User: My target is a DUF3847 domain-containing protein: MEALNRKPDLSPRRSMMLDEQTRIEEIGMTVREQRRIACDKHLSDEDKGLCVIAAKILVNGQRIVFDDLMDCFTTEELEKITAFLFPDKAEDGEKKA
My starting nanobody is: QVQLVESGGGLVQPGGSLRLSCAASRSISRIFLTGWYRQAPGKERESVASHYKGRILFYADSVKGRFTISRDNAKNTVYLQMNSLKPEDTAVYYCTTFDLRGLETSWGQGTQVTVSS

Here is the predicted structure of the unmutated complex.
Amino acid sequence: MEALNRKPDLSPRRSMMLDEQTRIEEIGMTVREQRRIACDKHLSDEDKGLCVIAAKILVNGQRIVFDDLMDCFTTEELEKITAFLFPDKAEDGEKKA
Amino acid sequence: QVQLVESGGGLVQPGGSLRLSCAASRSISRIFLTGWYRQAPGKERESVASHYKGRILFYADSVKGRFTISRDNAKNTVYLQMNSLKPEDTAVYYCTTFDLRGLETSWGQGTQVTVSS
Repeated sequence: MEALNRKPDLSPRRSMMLDEQTRIEEIGMTVREQRRIACDKHLSDEDKGLCVIAAKILVNGQRIVFDDLMDCFTTEELEKITAFLFPDKAEDGEKKA
Repeated sequence: QVQLVESGGGLVQPGGSLRLSCAASRSISRIFLTGWYRQAPGKERESVASHYKGRILFYADSVKGRFTISRDNAKNTVYLQMNSLKPEDTAVYYCTTFDLRGLETSWGQGTQVTVSS
């Protein structure tokens, strides 16, 4: 059998302005990347989740790493980004990117 | 501060089932990570199951296929369904939450699960 010739669409889905100078975009994340984070025995459960957040956004059009997420945002800003990625009502009824 | 109260522990025979519940004092729909840890006597506390916002679920290898984490946001309750229980599952089970608003982790007081014939 031939390998499946399909590419996932990871392009930006939607965006928010965190402040006047900072645009956050939600991007797609492959099953492989999510599994890699999930299986990393050196990450706490908290840090695995933060790695997922970092992997699912662009900041001003650029990918970031875990340390960028931890060092470049306040805890209040992290709350806003998380609410954007995982809206309470959308978790219950709406599952679009 | 979130207060967490576990229930549903007890004594059960090998192969049995238990369902743990964890009631939260405030809405868990906004909580980033809810989870279960366990600690057996003389051992380090270990993660058993994790439920992130977005319905991302992680399980320890030792419980995969036997345990299921879920949550009911309307009831502010997290569950751990434990099937095919083994003596090595004997531990105190703790409910946890991790809140991104201040990077704060909360713990319940624990519920004892004993699997013995």
How does it sit?

Advisor: Every structure and binding effect here is a computational prediction, not a laboratory measurement. Residues are numbered sequentially along each chain, with no antibody scheme.

The nanobody lies against a mostly helical surface. Its Y37, S47, S50 and Y52 hydrogen-bond to target D45, and its T105 to target E46. Its F32, L33, F58, F98 and L100 add nonpolar contacts, while its R30 and K53 form salt bridges with target D88, and its R101 with target E79. This design is the current lead, the reference for each mutant until one improves on it.

User: Is binding to the target diminished in the F32W mutant?

Advisor: No, it is predicted to stay about the same. F32, in CDR1, rests against target G49 and I53. The larger tryptophan keeps G49 but meets Q34 and V52 in place of I53, and the nanobody shifts. New hydrogen bonds form from binder Y52 and K53, while S47 and S50 lose theirs to target D45 and R30 loses its salt bridge. Gains and losses seem to cancel, and F32 stays.

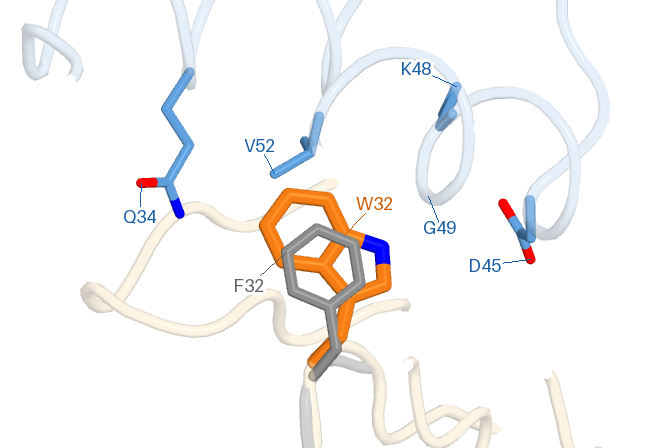
F32W near target Q34, G49 and V52, with the old binder laid onto the new pose, the old side chain gray, the new one orange and target residues blue. In every panel, a dashed line is a polar contact in that particular model; the text counts only contacts that most of the models share.

User: What's Y52K likely to do to binding?

Advisor: Likely diminish it greatly. Y52, in CDR2, lies over target D45 and G49 and hydrogen-bonds to the D45 backbone. With lysine, no reliable bound arrangement emerges. A positive charge might seem suited to D45, but target K48 is also nearby and may repel it.

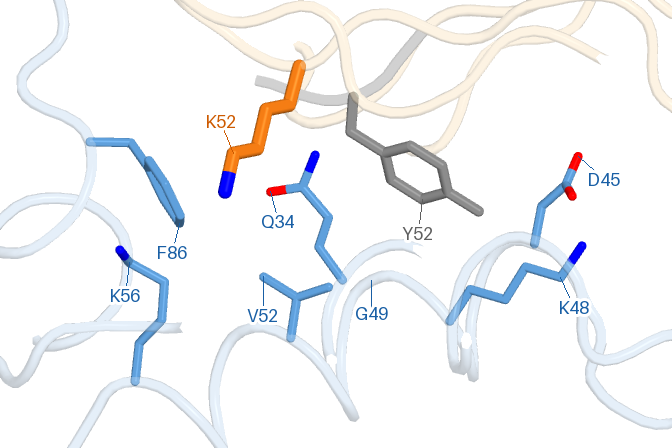
Y52K with target D45, K48, G49 and V52.

User: Predict the outcome of F32L, Y52F and F58L together on complex formation.

Advisor: Complex formation is predicted to be disfavoured. The changes shrink the side chain on target G49 and I53, remove the hydroxyl beside target D45, and replace the CDR2 ring against target A38 and K48. The mutant's placement is uncertain, and no single change can be blamed.

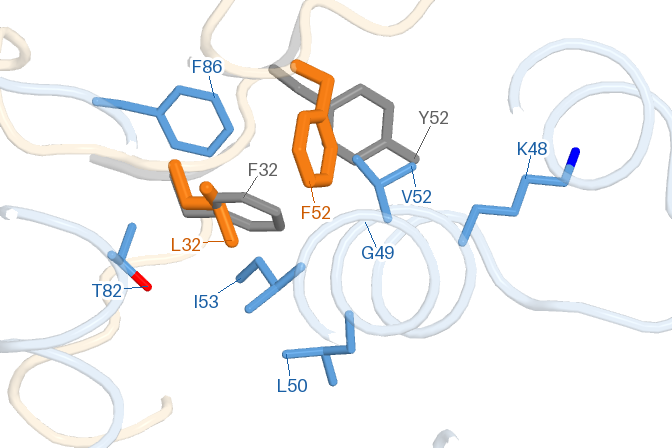
Y52F and F32L, laid onto the earlier pose, near target G49, I53 and F86.

User: Is binding diminished in the L100K mutant?

Advisor: Yes, the predicted loss is large. L100, in CDR3, nestles against target L78 and T82, and the lysine mutant finds no dependable fit. Burying a charge on this largely nonpolar patch is probably costly, even with target E79 close by.

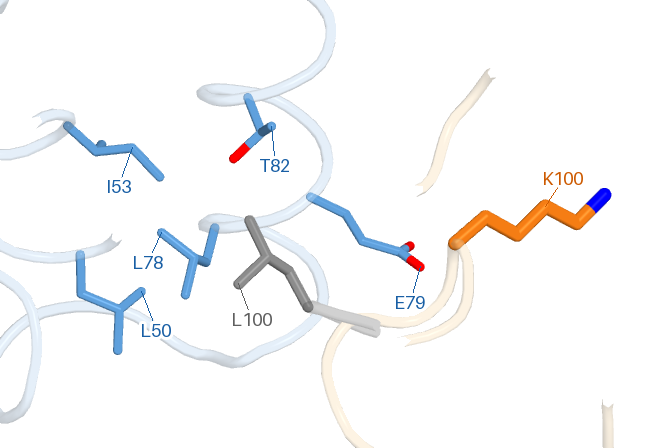
L100K, laid onto the earlier pose, with target L78, E79 and T82.

User: What's L100H likely to do?

Advisor: Likely weaken binding sharply. The leucine's contacts with target L78 and T82 give way to an unresolved complex. Histidine is mostly uncharged, so the patch may also reject polarity or a flat ring.

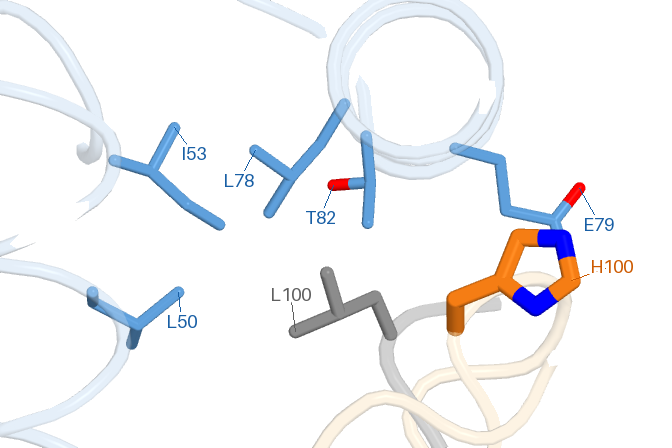
L100H, laid onto the earlier pose, with target L50, L78 and T82.

User: Predict the outcome of Y52T.

Advisor: It is predicted to leave complex formation essentially unaffected, so it isn't kept. Threonine gives up the tyrosine's contacts with target D45 and only grazes G49. Binder S50 settles against D45, while Y37 and T105 lose their hydrogen bonds. The ring appears dispensable, which suggests that Y52K suffers from the lysine itself.

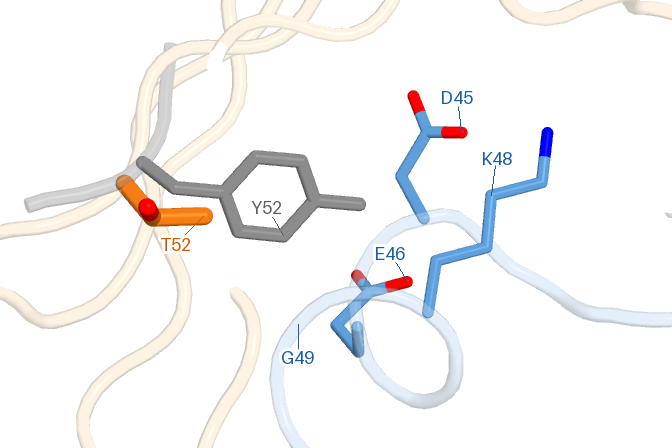
Y52T with target D45, E46, K48 and G49.

User: Is binding diminished in the L33N mutant?

Advisor: Yes, it is predicted to be weaker. L33, in CDR1, leans on target D45 and E46, and with asparagine the binding mode is unclear. Even acidic residues have nonpolar stems, which leucine may cover better than a small amide can.

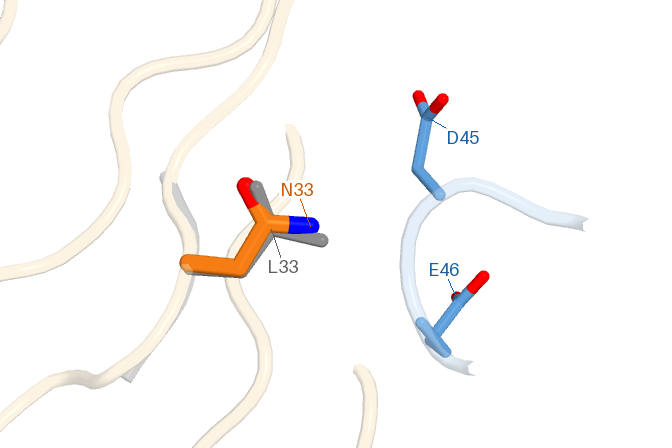
L33N, laid onto the earlier pose, with target D45 and E46.

User: What's T105V likely to do?

Advisor: Likely nothing much. T105, in CDR3, hydrogen-bonds to target E46, whereas valine, similar in shape but without a hydroxyl, only brushes it. Binder R30 switches its salt bridge from target D88 to E79, and binder I56 meets target F86. The hydrogen bond seems expendable, but the current lead stands.

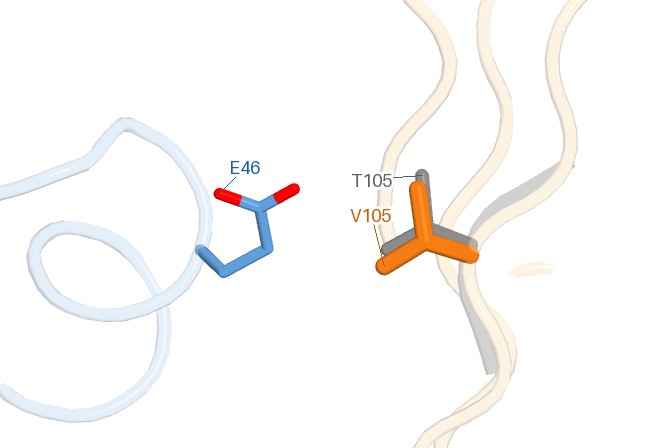
T105V beside target E46.

User: Predict the outcome of G54L.

Advisor: Complex formation is predicted to be disfavoured. G54, in CDR2, hydrogen-bonds through its backbone to target E91, and the leucine mutant has no well-defined position on the target. A bulky side chain may crowd this spot or strain the loop.

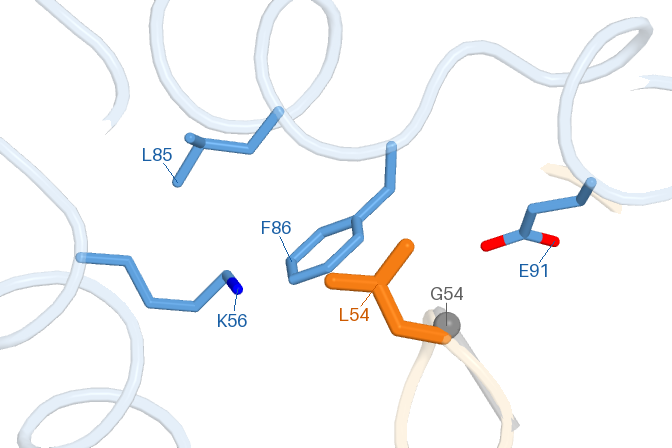
G54L, laid onto the earlier pose, with target L85, F86 and E91.

User: Is binding diminished in the T105Y mutant?

Advisor: Yes, according to the prediction. Tyrosine could in principle inherit the threonine's hydrogen bond to target E46, but no convincing complex forms. Since valine manages without that bond, the long ring's size is the likelier problem.

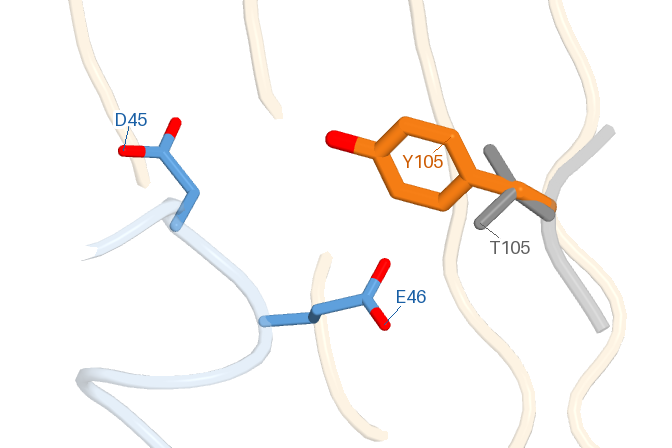
T105Y with target D45 and E46.

User: What's T105H likely to do?

Advisor: Likely leave binding about where it is. Histidine keeps the hydrogen bond to target E46 and also rests against it. The nanobody shifts, with binder R30 again trading target D88 for E79 and binder I56 reaching target F86. This smaller ring seems to fit without benefit, so T105 stays.

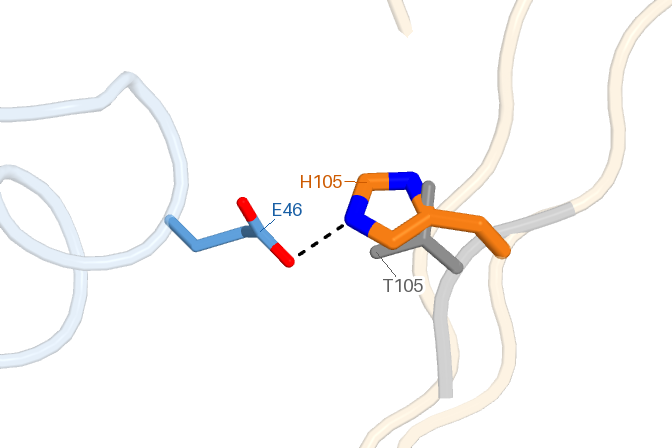
T105H beside target E46.

User: Predict the outcome of Y52D, G54S and F58L together.

Advisor: Complex formation is predicted to be favoured, and this mutant becomes the current lead. All the changes are in CDR2. D52 only skims target D45 and G49, where the tyrosine lay. S54 sits against target V52 and F86, replacing the glycine's bond to E91. L58 keeps target A38 and exchanges K48 for D45.

The nanobody repositions, bringing its S50 against target D45, its I56 against K48 and its F98 against L50, although R30 loses target D88 and Y37 its bond to D45. Smaller side chains at binder positions 52 and 58 may allow closer seating, but no change can be credited alone.

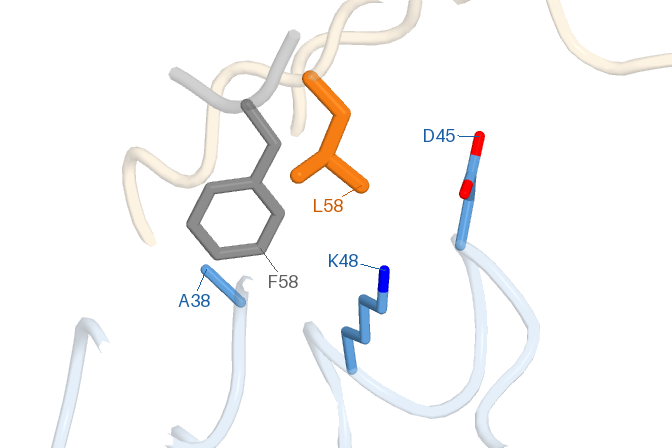
F58L with target A38, D45 and K48.

User: On this new lead, is binding diminished by L100K?

Advisor: Yes, it is again predicted to fall steeply. The leucine still touches target L78 and T82, and lysine again leaves the complex ill-defined. The patch's apparent preference for a nonpolar partner survives the repositioning.

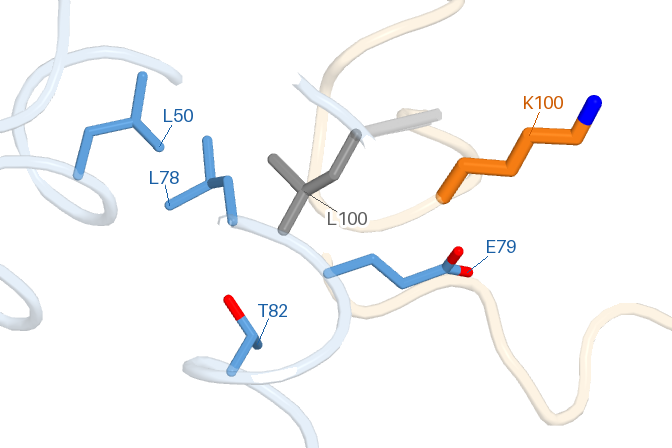
L100K, laid onto the earlier pose, with target L50, L78, E79 and T82.

User: What are S54M, L58D and L100Q together likely to do?

Advisor: Likely diminish binding greatly, with no trustworthy arrangement to inspect. Methionine adds bulk by target V52 and F86, aspartate puts a negative charge by target A38 and D45, and glutamine brings polarity to target L78 and T82. Each is a plausible liability, but their effects can't be separated.

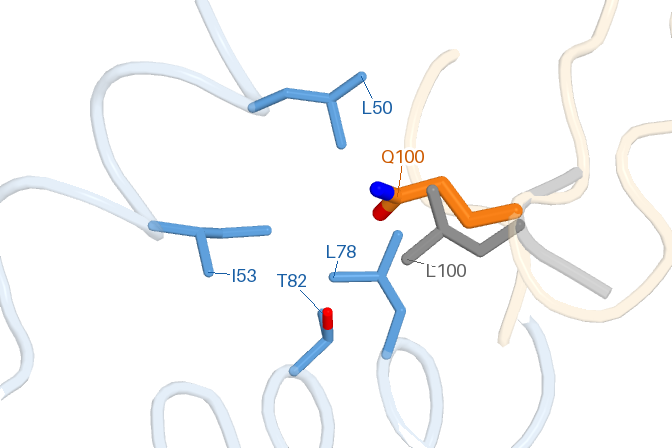
L100Q, laid onto the earlier pose, with target L50, I53, L78 and T82.

User: Predict the outcome of F32I, I56G and L103M together.

Advisor: Complex formation is predicted to be strongly disfavoured. In the current lead, F32 touches target G49, I53 and T82, I56 in CDR2 touches target K48 and V52, and L103 in CDR3 only grazes target T75 and L78. The mutant's docking is unresolved. Losing the ring and the I56 side chain may cost more than altering the marginal L103, though that is an inference.

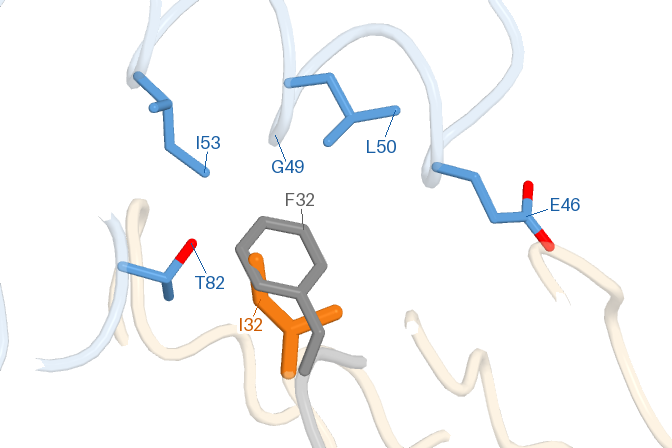
F32I with target G49, L50, I53 and T82.

User: Is binding diminished in the F32V mutant?

Advisor: Yes, the model predicts a large drop, with no settled placement. Valine is nonpolar but probably too short to span target G49, I53 and T82. Glycine has no side chain, so G49 leaves room for a broad ring, which also fits the earlier tolerance of tryptophan.

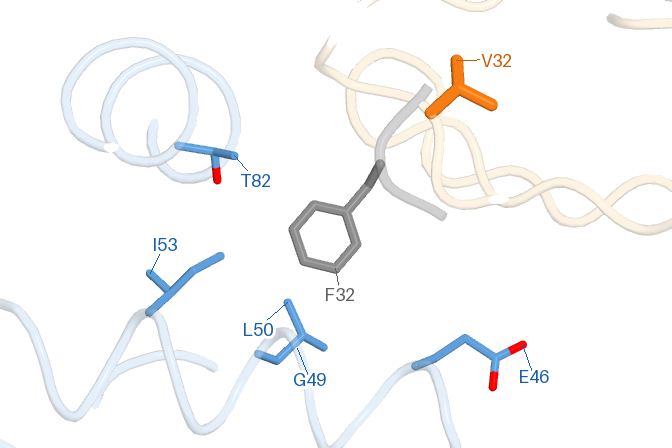
F32V, laid onto the earlier pose, with target G49, I53 and T82.

User: What's I56L likely to do?

Advisor: Likely enhance binding greatly, and this mutant becomes the current lead. Leucine keeps the isoleucine's contacts with target K48 and V52 and adds Q34. Binder F32 also gains target L50, S54 gains G49, and R55 gains F86. The two side chains are the same size, so shape is the probable cause: branching farther from the backbone may let the loop nest more snugly.

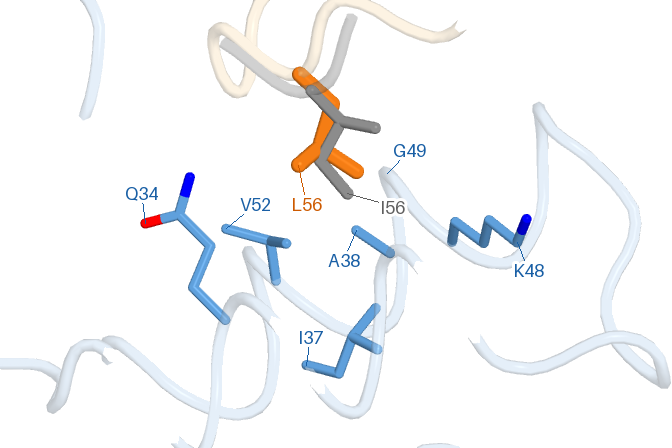
I56L with target Q34, K48, G49 and V52.

User: Predict the outcome of S50D.

Advisor: Complex formation is predicted to be heavily disfavoured. S50, in CDR2, sits against target D45 and hydrogen-bonds to it, while the aspartate mutant yields no clear complex. Replacing a hydrogen-bond donor with a negative charge probably sets up repulsion from D45 and neighbouring E46.

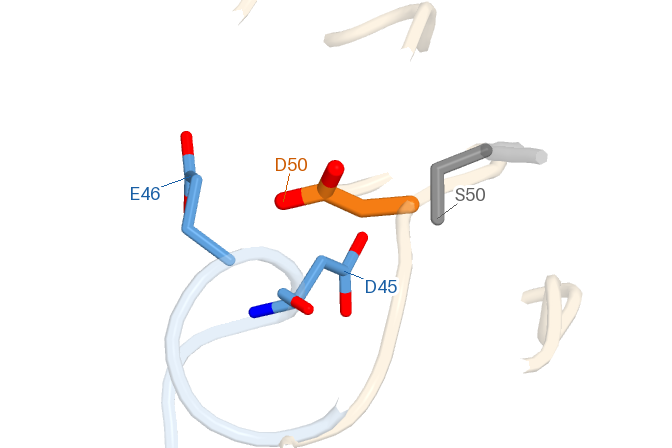
S50D, laid onto the earlier pose, with target D45 and E46.

User: Is binding diminished in the I31F mutant?

Advisor: No, it is predicted to be about the same, and the change isn't kept. Neither side chain at this CDR1 position makes lasting contact with the target. Binder L100 picks up target E79 while R30 loses its salt bridge there, with little net effect.

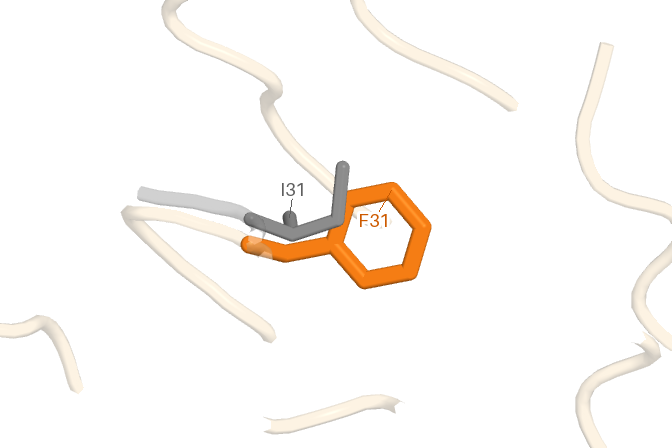
I31F, with no target residue close enough to be drawn.

User: Which design comes out best?

Advisor: The one carrying Y52D, G54S, I56L and F58L. It has a confidently modelled interface and is predicted to bind far better than the start.
Its sequence is: QVQLVESGGGLVQPGGSLRLSCAASRSISRIFLTGWYRQAPGKERESVASHDKSRLLLYADSVKGRFTISRDNAKNTVYLQMNSLKPEDTAVYYCTTFDLRGLETSWGQGTQVTVSS

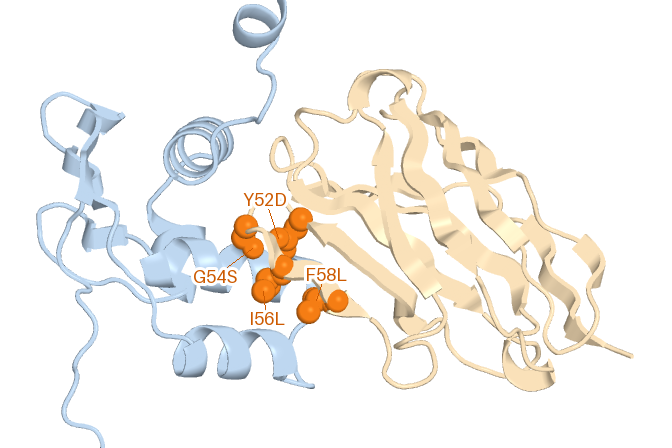
The whole final complex, with the target pale blue, the binder pale orange and the side chains that differ from the start as orange spheres.

User: What does this target want from a binder?

Advisor: The predictions favour well-fitted nonpolar side chains along its helices. That means an aromatic ring at binder position 32 over target G49, L50, I53 and T82, and leucines at binder 56 against Q34, K48 and V52, at binder 100 against L78 and T82, and at binder 33 against D45 and E46. Binder L58 and F98 extend this surface.

Target D45 takes hydrogen bonds from binder S47 and S50, and target E79 and D88 pair with binder R30, R101 and K53, though none of those salt bridges is tested directly. Small side chains suit binder positions 52 and 54 in the best design, while 31 and 105 offer no gain among the changes tried.

On the binder, the predictions argue against polar or charged residues at 100, a short side chain at 32, asparagine at 33, a negative charge at 50, lysine at 52, bulk at 54 and tyrosine at 105.